The target is preprotein translocase subunit SecA from Bacillaceae, possibly a single domain of it.

Target sequence: MYLVHFFENKIELLNQLLGSVPAVGEMITVKGRKGKVTDVNQIDDKHVHVQITVEKVVVKNKLTAADLAKKKKR

Starting nanobody, numbered sequentially along the chain: EVQLVESGGGLVQPGGSLRLSCTASGMDITNDVAGWYRQAPGNQRELAATISNLGLTLYADSVKGRFTISRDKNTVYLQMNSLKPEDTAVYYCHLLRIYSPYDYNHYWGQGTQVTVSS

The predicted pose of the binder on its target:
């Protein structure tokens, strides 16, 4: 069992207990958003720091021509 | 400049209890990971318990169910129940201050002796 700290760059997003160390390239869900593990730094036998890249949040407040076409479907 | 002061160690009978305390003098440690490590003679220092800045706890299998880590603003506690001779060790307060995945500092107390013997 490991205490795993998840970061995006220098920002800790959360920590949690995991039965295994995440692998580089693994897709995980962090606070309801998908993220890809980009680096793993195990600093001792119980503490692990994991860098992830979280999928961008697409903000629909600024409409484009493509967005207007999609909006008619809704 | 984190200074860690430990207390609560001593001699106790098997089956007894002790409560260790570690105070971070005048410093806010609420965002740090805290823990207790122990080292028996001839052994490597090992993690006994840790508590994250979010309150998640992790215990060594050998102490799970008997030890409880907790914290308040500047103090970290270890309640040790049902103590066994194999729990005899120097117990070190530990703080992990994290700035980034690659930039972190470990801080250690001086250690407090716990001896479990009849």
């Amino acid at each position: 069992m490991y205490l795993v700290h998840f970061f995006e760059n220098k920002i800790e997003l959360l920590n949690q207990l995991l039965g295994s160390v995440p692998a580089v390239g693994e897709m995980i869900t962090v606070k309801g958003r998908k993220g890809k593990v980009t680096d793993v730094n195990q600093i001792d036998d119980k503490h692990v720091h994991v860098q992830i890249t979280v999928e961008k949040v697409v903000v629909k407040n600024k409409l484009t021509a493509a967005d207007l076409a999609k909006k008619k479907k809704r | 400049e984190v200074q860690l002061v430990e207390s609560g160690g001593g001699l106790v009978q098997p089956g007894g209890s002790l409560r260790l305390s570690c105070t971070a003098s005048g410093m806010d440690i609420t965002n740090d990971v805290a823990g207790w490590y122990r080292q028996a003679p001839g052994n490597q220092r090992e993690l006994a318990a840790t508590i994250s800045n979010l309150g998640l706890t992790l215990y060594a299998d050998s102490v799970k169910g008997r030890f409880t880590i907790s914290r308040d603003k500047n103090t970290v506690y270890l309640q040790m129940n049902s103590l066994k001779p194999e729990d005899t060790a120097v117990y070190y307060c530990h703080l992990l201050r994290i700035y980034s995945p690659y930039d972190y500092n470990h801080y250690w107390g001086q250690g407090t002796q716990v001896t479990v013997s009849s």

Every structure and outcome here is a computed prediction rather than a measurement.

Problem: Would P101Y, in CDR3, hurt how this binder sticks to the target?

Solution: No, it is predicted to help. The starting design has no reliable pose, whereas Tyr101 lies against target Phe7, Asp39, Asn41, His49, Val50 and Gln51, hydrogen bonding to Asp39, Asn41 and His49. A ring bearing a hydroxyl seems to suit this mixed aromatic and polar patch. This design becomes the template for further substitutions.

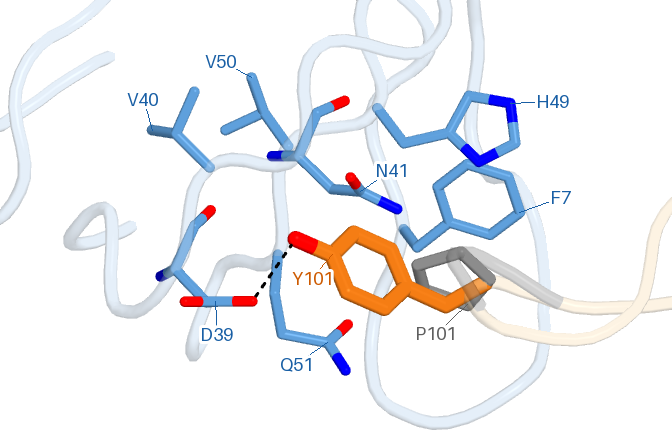
P101Y, with the old side chain gray, the new one orange, and target residues including Phe7, Asp39 and His49 blue. The close-ups each come from a single predicted structure, whose polar contacts are dashed; only those that persist from model to model count as bonds in the text.

Problem: What verdict would you give Y101W, at the same position?

Solution: Unfavourable; predicted binding goes down. Tyrosine's network gives way to an uncertain pose, perhaps because tryptophan is bulkier and lacks the hydroxyl. The template keeps Tyr101.

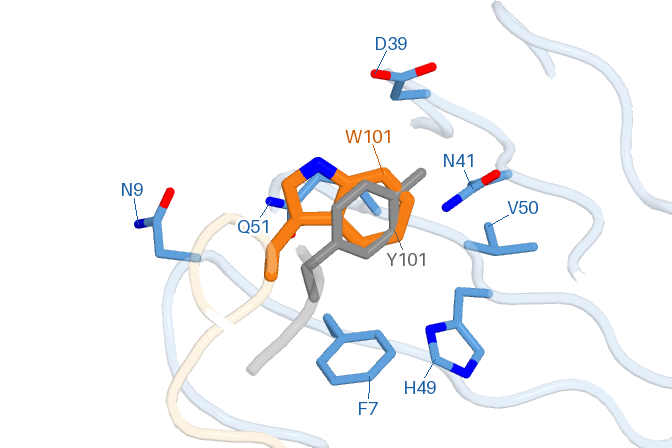
Y101W with target Phe7, Asp39, Asn41 and His49.

Problem: Is binding lost with L56V, in CDR2?

Solution: No, a gain is predicted. Val56 keeps leucine's contacts with target Leu3 and Gln16 and adds Leu17. Binder Leu58 also reaches target Leu17, and binder Leu96 meets target His47, so the shorter side chain may let the surfaces settle closer. L56V joins the template.

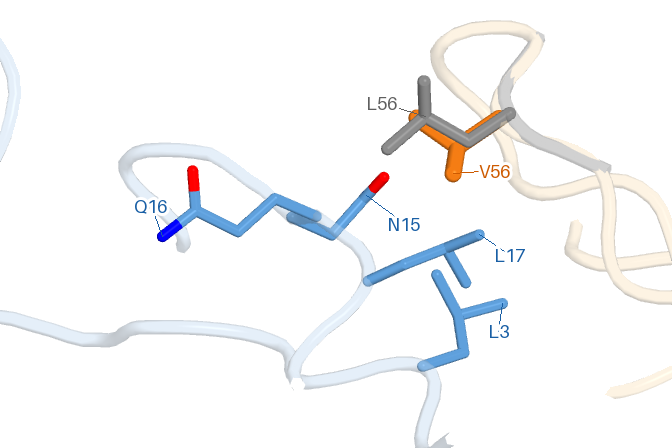
L56V with target Leu3, Gln16 and Leu17.

Problem: Would L96W, in CDR3, hurt binding?

Solution: Yes, it is predicted to hurt badly. Leu96 rests against target His47, and with tryptophan the binder has no dependable placement. There is probably too little room for the double ring. Leu96 stays.

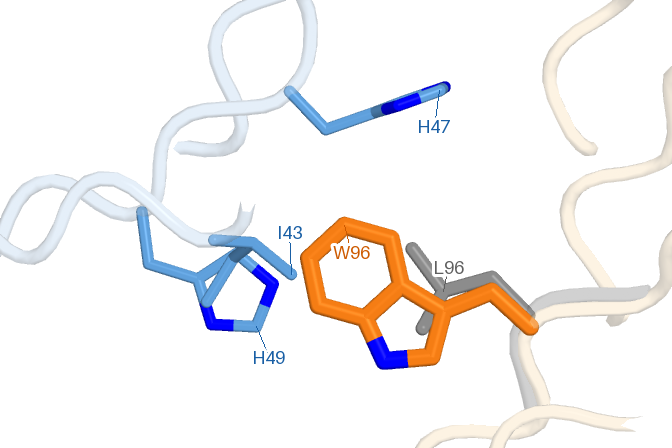
L96W laid onto the earlier design's pose, with target Ile43, His47 and His49.

Problem: What verdict would you give T50G, in CDR2?

Solution: Very unfavourable; predicted binding falls sharply. Thr50 touches and hydrogen bonds to target His47. Glycine removes the side chain and may loosen the backbone, either of which could explain why the pose becomes uncertain. The template is unchanged.

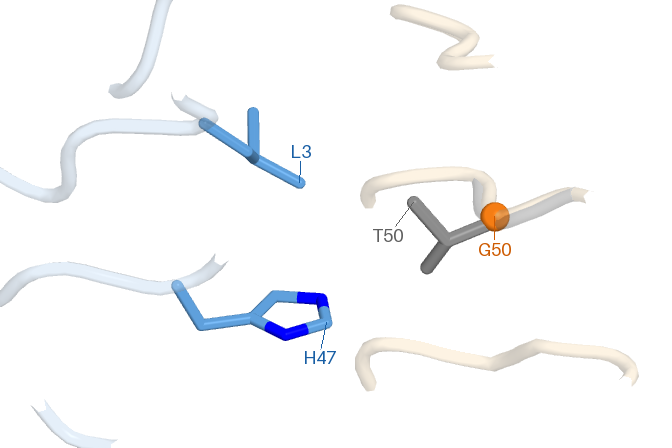
T50G laid onto the earlier design's pose, with target Leu3 and His47.

Problem: Is binding lost with Y101P, which restores the original CDR3 residue?

Solution: Yes, predicted binding declines. Proline touches target Phe7, with backbone hydrogen bonds to Asn41 and His49, but tyrosine's broader packing and bonds to target Asp39 and Val40 disappear. New packing between binder Tyr102 and target Asp39 apparently cannot compensate. Tyr101 stays.

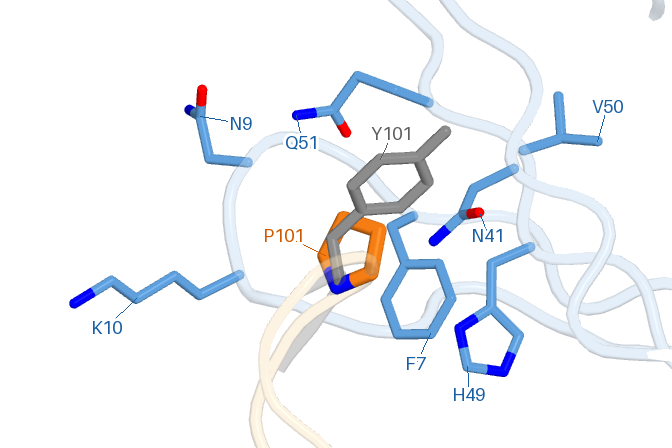
Y101P with target Phe7, Asn41 and His49.

Problem: Would Y104N, in CDR3, weaken the binder's hold?

Solution: Yes, a large loss is predicted. Tyr104 hydrogen bonds to target Asn41 and leans on Ile43 and His49. Asparagine is polar too, but probably cannot cover the same surface, and no clear pose emerges. The template keeps Tyr104.

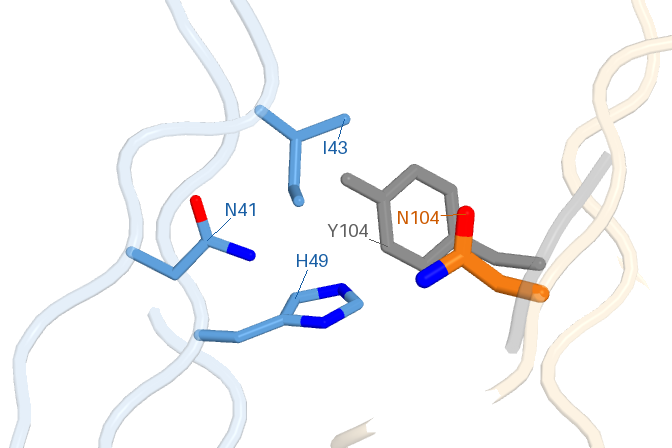
Y104N with target Asn41, Ile43 and His49.

Problem: How would you judge Y102R, in CDR3?

Solution: Neutral; predicted binding is about flat. Tyr102 hydrogen bonds to target Asp39, while arginine only grazes it despite the complementary charge. This suggests that the bond contributes little. The template is unchanged.

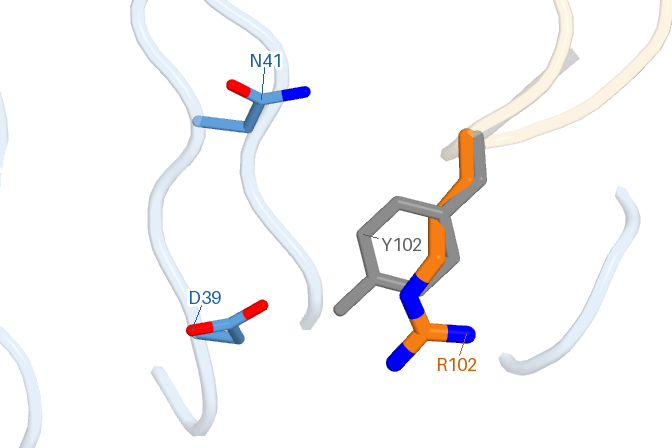
Y102R with target Asp39 and Asn41.

Problem: Is binding lost with I98V, in CDR3?

Solution: Yes, it is expected to decline. Ile98 sits against target His5, Phe7 and His49. Valine, one carbon smaller, loses His5, so isoleucine's reach across these rings seems to matter. Ile98 stays.

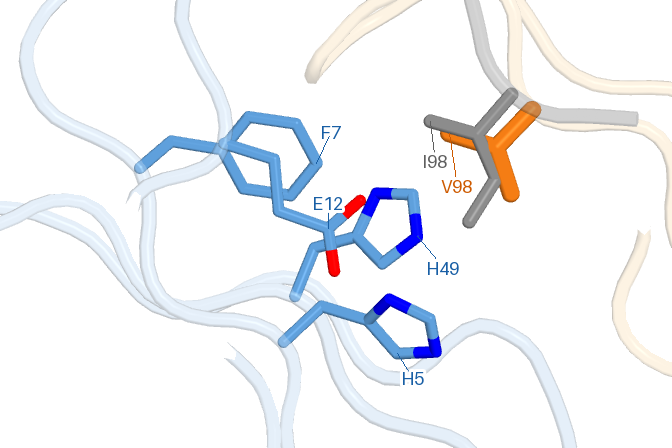
I98V with target His5, Phe7 and His49.

Problem: Would S52F, in CDR2, hurt binding?

Solution: Yes, the predicted loss is large. Ser52 fits against target Leu3 and hydrogen bonds to Asn15. Phenylalanine's side chain cannot form that bond and may crowd the site, and the design has no convincing pose. The template keeps Ser52.

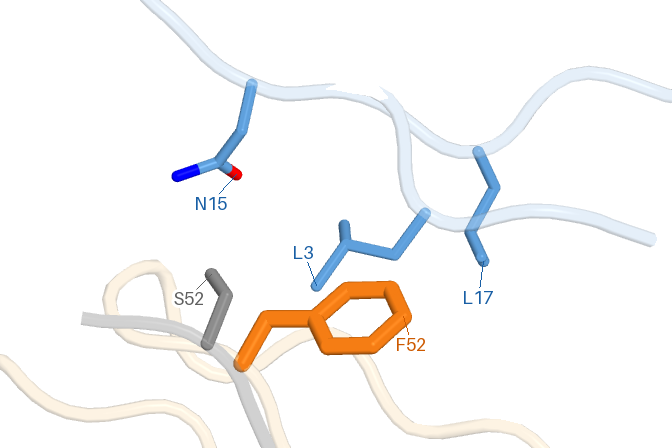
S52F with target Leu3, Asn15 and Leu17.

Problem: What verdict would you give Y101K, in CDR3?

Solution: Very unfavourable; computed binding drops steeply. Lysine might seem a partner for target Asp39, yet tyrosine's many contacts give way to an unreliable pose. A flexible, charged chain apparently cannot replace the ring and hydroxyl. Tyr101 stays.

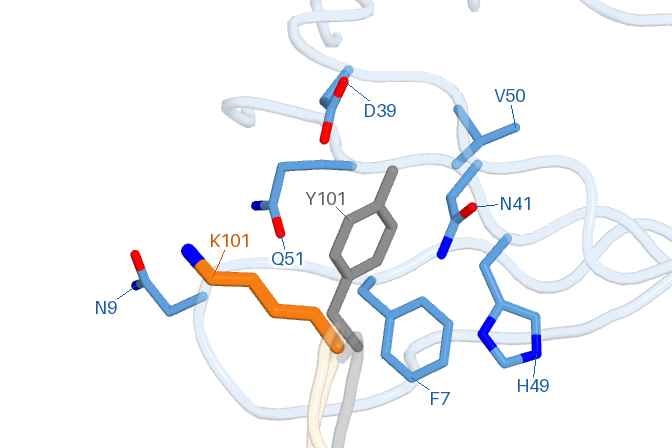
Y101K with target Phe7, Asp39, Asn41 and His49.

Problem: Is binding lost with N53Y, in CDR2?

Solution: Yes, modelled binding declines. Asn53 hydrogen bonds to both Glu12 and Asn15 of the target. Tyrosine bonds to and lies against Glu12 but gives up Asn15, suggesting that bridging both is worth more than extra packing. The template keeps Asn53.

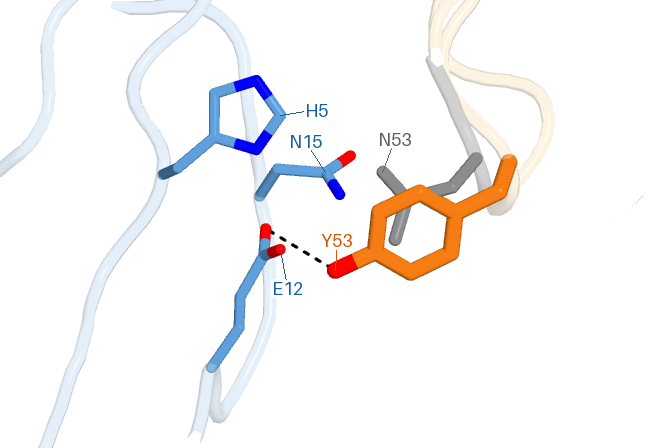
N53Y with target His5, Glu12 and Asn15.

Problem: Would S52D, in CDR2, hurt how the binder sticks?

Solution: Yes, it is predicted to hurt greatly. Serine nestles by target Leu3 and Asn15, whereas aspartate leaves the placement in doubt. Together with S52F, this suggests a tight space, and burying a charge beside leucine may add a penalty. Ser52 stays.

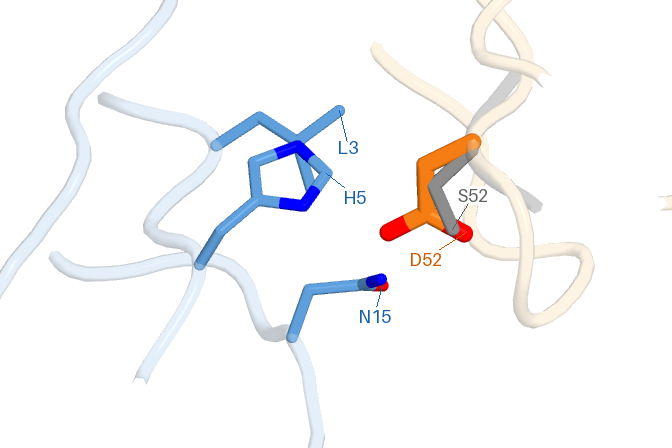
S52D laid onto the earlier design's pose, with target Leu3, His5 and Asn15.

Problem: What is your verdict on S100G, in CDR3?

Solution: Favourable; predicted binding goes up. Ser100 rests on target Lys10, while glycine only brushes Phe7, Lys10 and His49. These faint contacts do not explain the gain, but binder Tyr102 now meets target Asn41, so glycine's flexibility may help the loop settle. S100G joins the template.

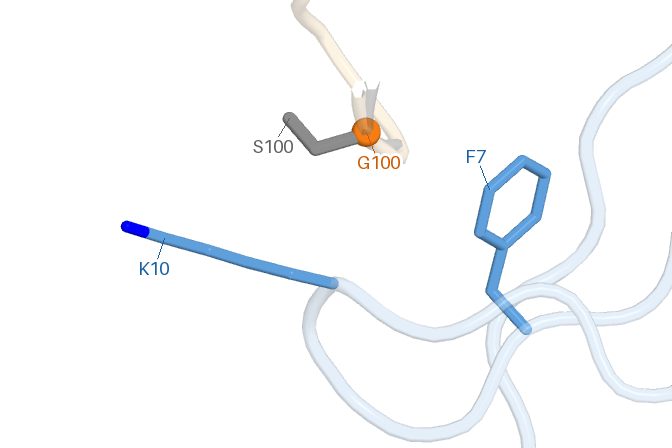
S100G with target Phe7 and Lys10.

Problem: Is binding lost with Y104Q, in CDR3?

Solution: Yes, a steep decline is predicted. Glutamine merely skims target Asn41, Ile43 and His49, which tyrosine engages, and binder Val56 loses target Gln16. As with asparagine, polarity without the ring seems insufficient. Tyr104 stays.

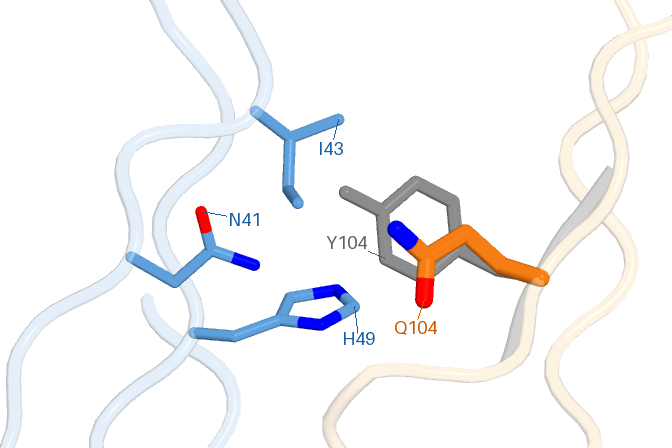
Y104Q with target Asn41, Ile43 and His49.

Problem: Would T50I, in CDR2, hurt binding?

Solution: No, it is expected to help. In this template Thr50 touches target His47 without a hydrogen bond. Isoleucine lies against target Lys46 instead, and binder Val33 gains target Leu3. Meanwhile binder Tyr37 loses its hydrogen bond to target Asp44, and binder Val56 and Leu58 part from target Gln16 and Lys46, respectively. The new nonpolar packing may outweigh these losses, and T50G likewise suggests that this position needs some bulk. T50I joins the template.

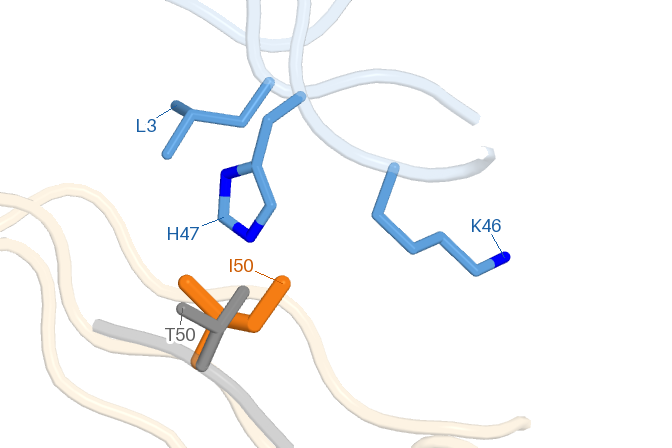
T50I with target Leu3, Lys46 and His47.

The best design overall carries T50I, L56V, S100G and P101Y. It has a confidently modelled interface and is predicted to bind far better than the start.

Final sequence: EVQLVESGGGLVQPGGSLRLSCTASGMDITNDVAGWYRQAPGNQRELAAIISNLGVTLYADSVKGRFTISRDKNTVYLQMNSLKPEDTAVYYCHLLRIYGYYDYNHYWGQGTQVTVSS

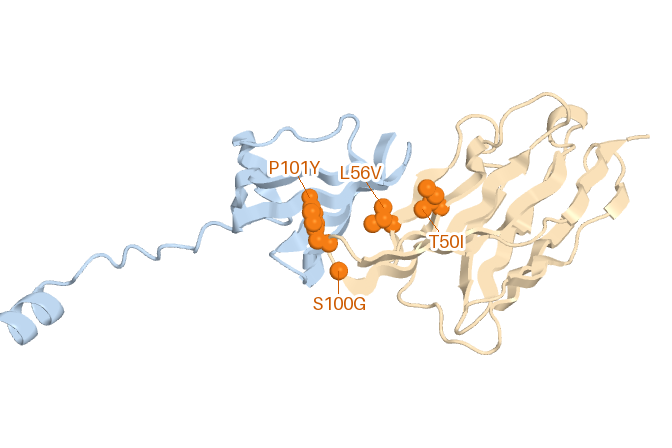
The final complex, with the target pale blue, the binder pale orange, and side chains that differ from the start as orange spheres.

The predictions favour a binder anchored by two CDR3 tyrosines, each combining ring packing with hydrogen bonding: Tyr101 at the target patch around Phe7, Asp39 and His49, and Tyr104 at target Asn41, Ile43 and His49. In the same loop they prefer isoleucine's reach at 98, flexible glycine at 100, and leucine over tryptophan at 96. Position 102 accepts either tyrosine or arginine.

In CDR2, they favour small, uncharged polar residues, with Ser52 bonding to target Asn15 and Asn53 bridging target Glu12 and Asn15. Aliphatic side chains flank this pair: Ile50 against target Lys46, and compact Val56 against target Leu3 and Leu17.

The predictions argue against adding bulk at binder positions 52, 53 and 96, placing a negative charge at 52, trimming the side chains at 50 and 98, and giving up either anchoring tyrosine.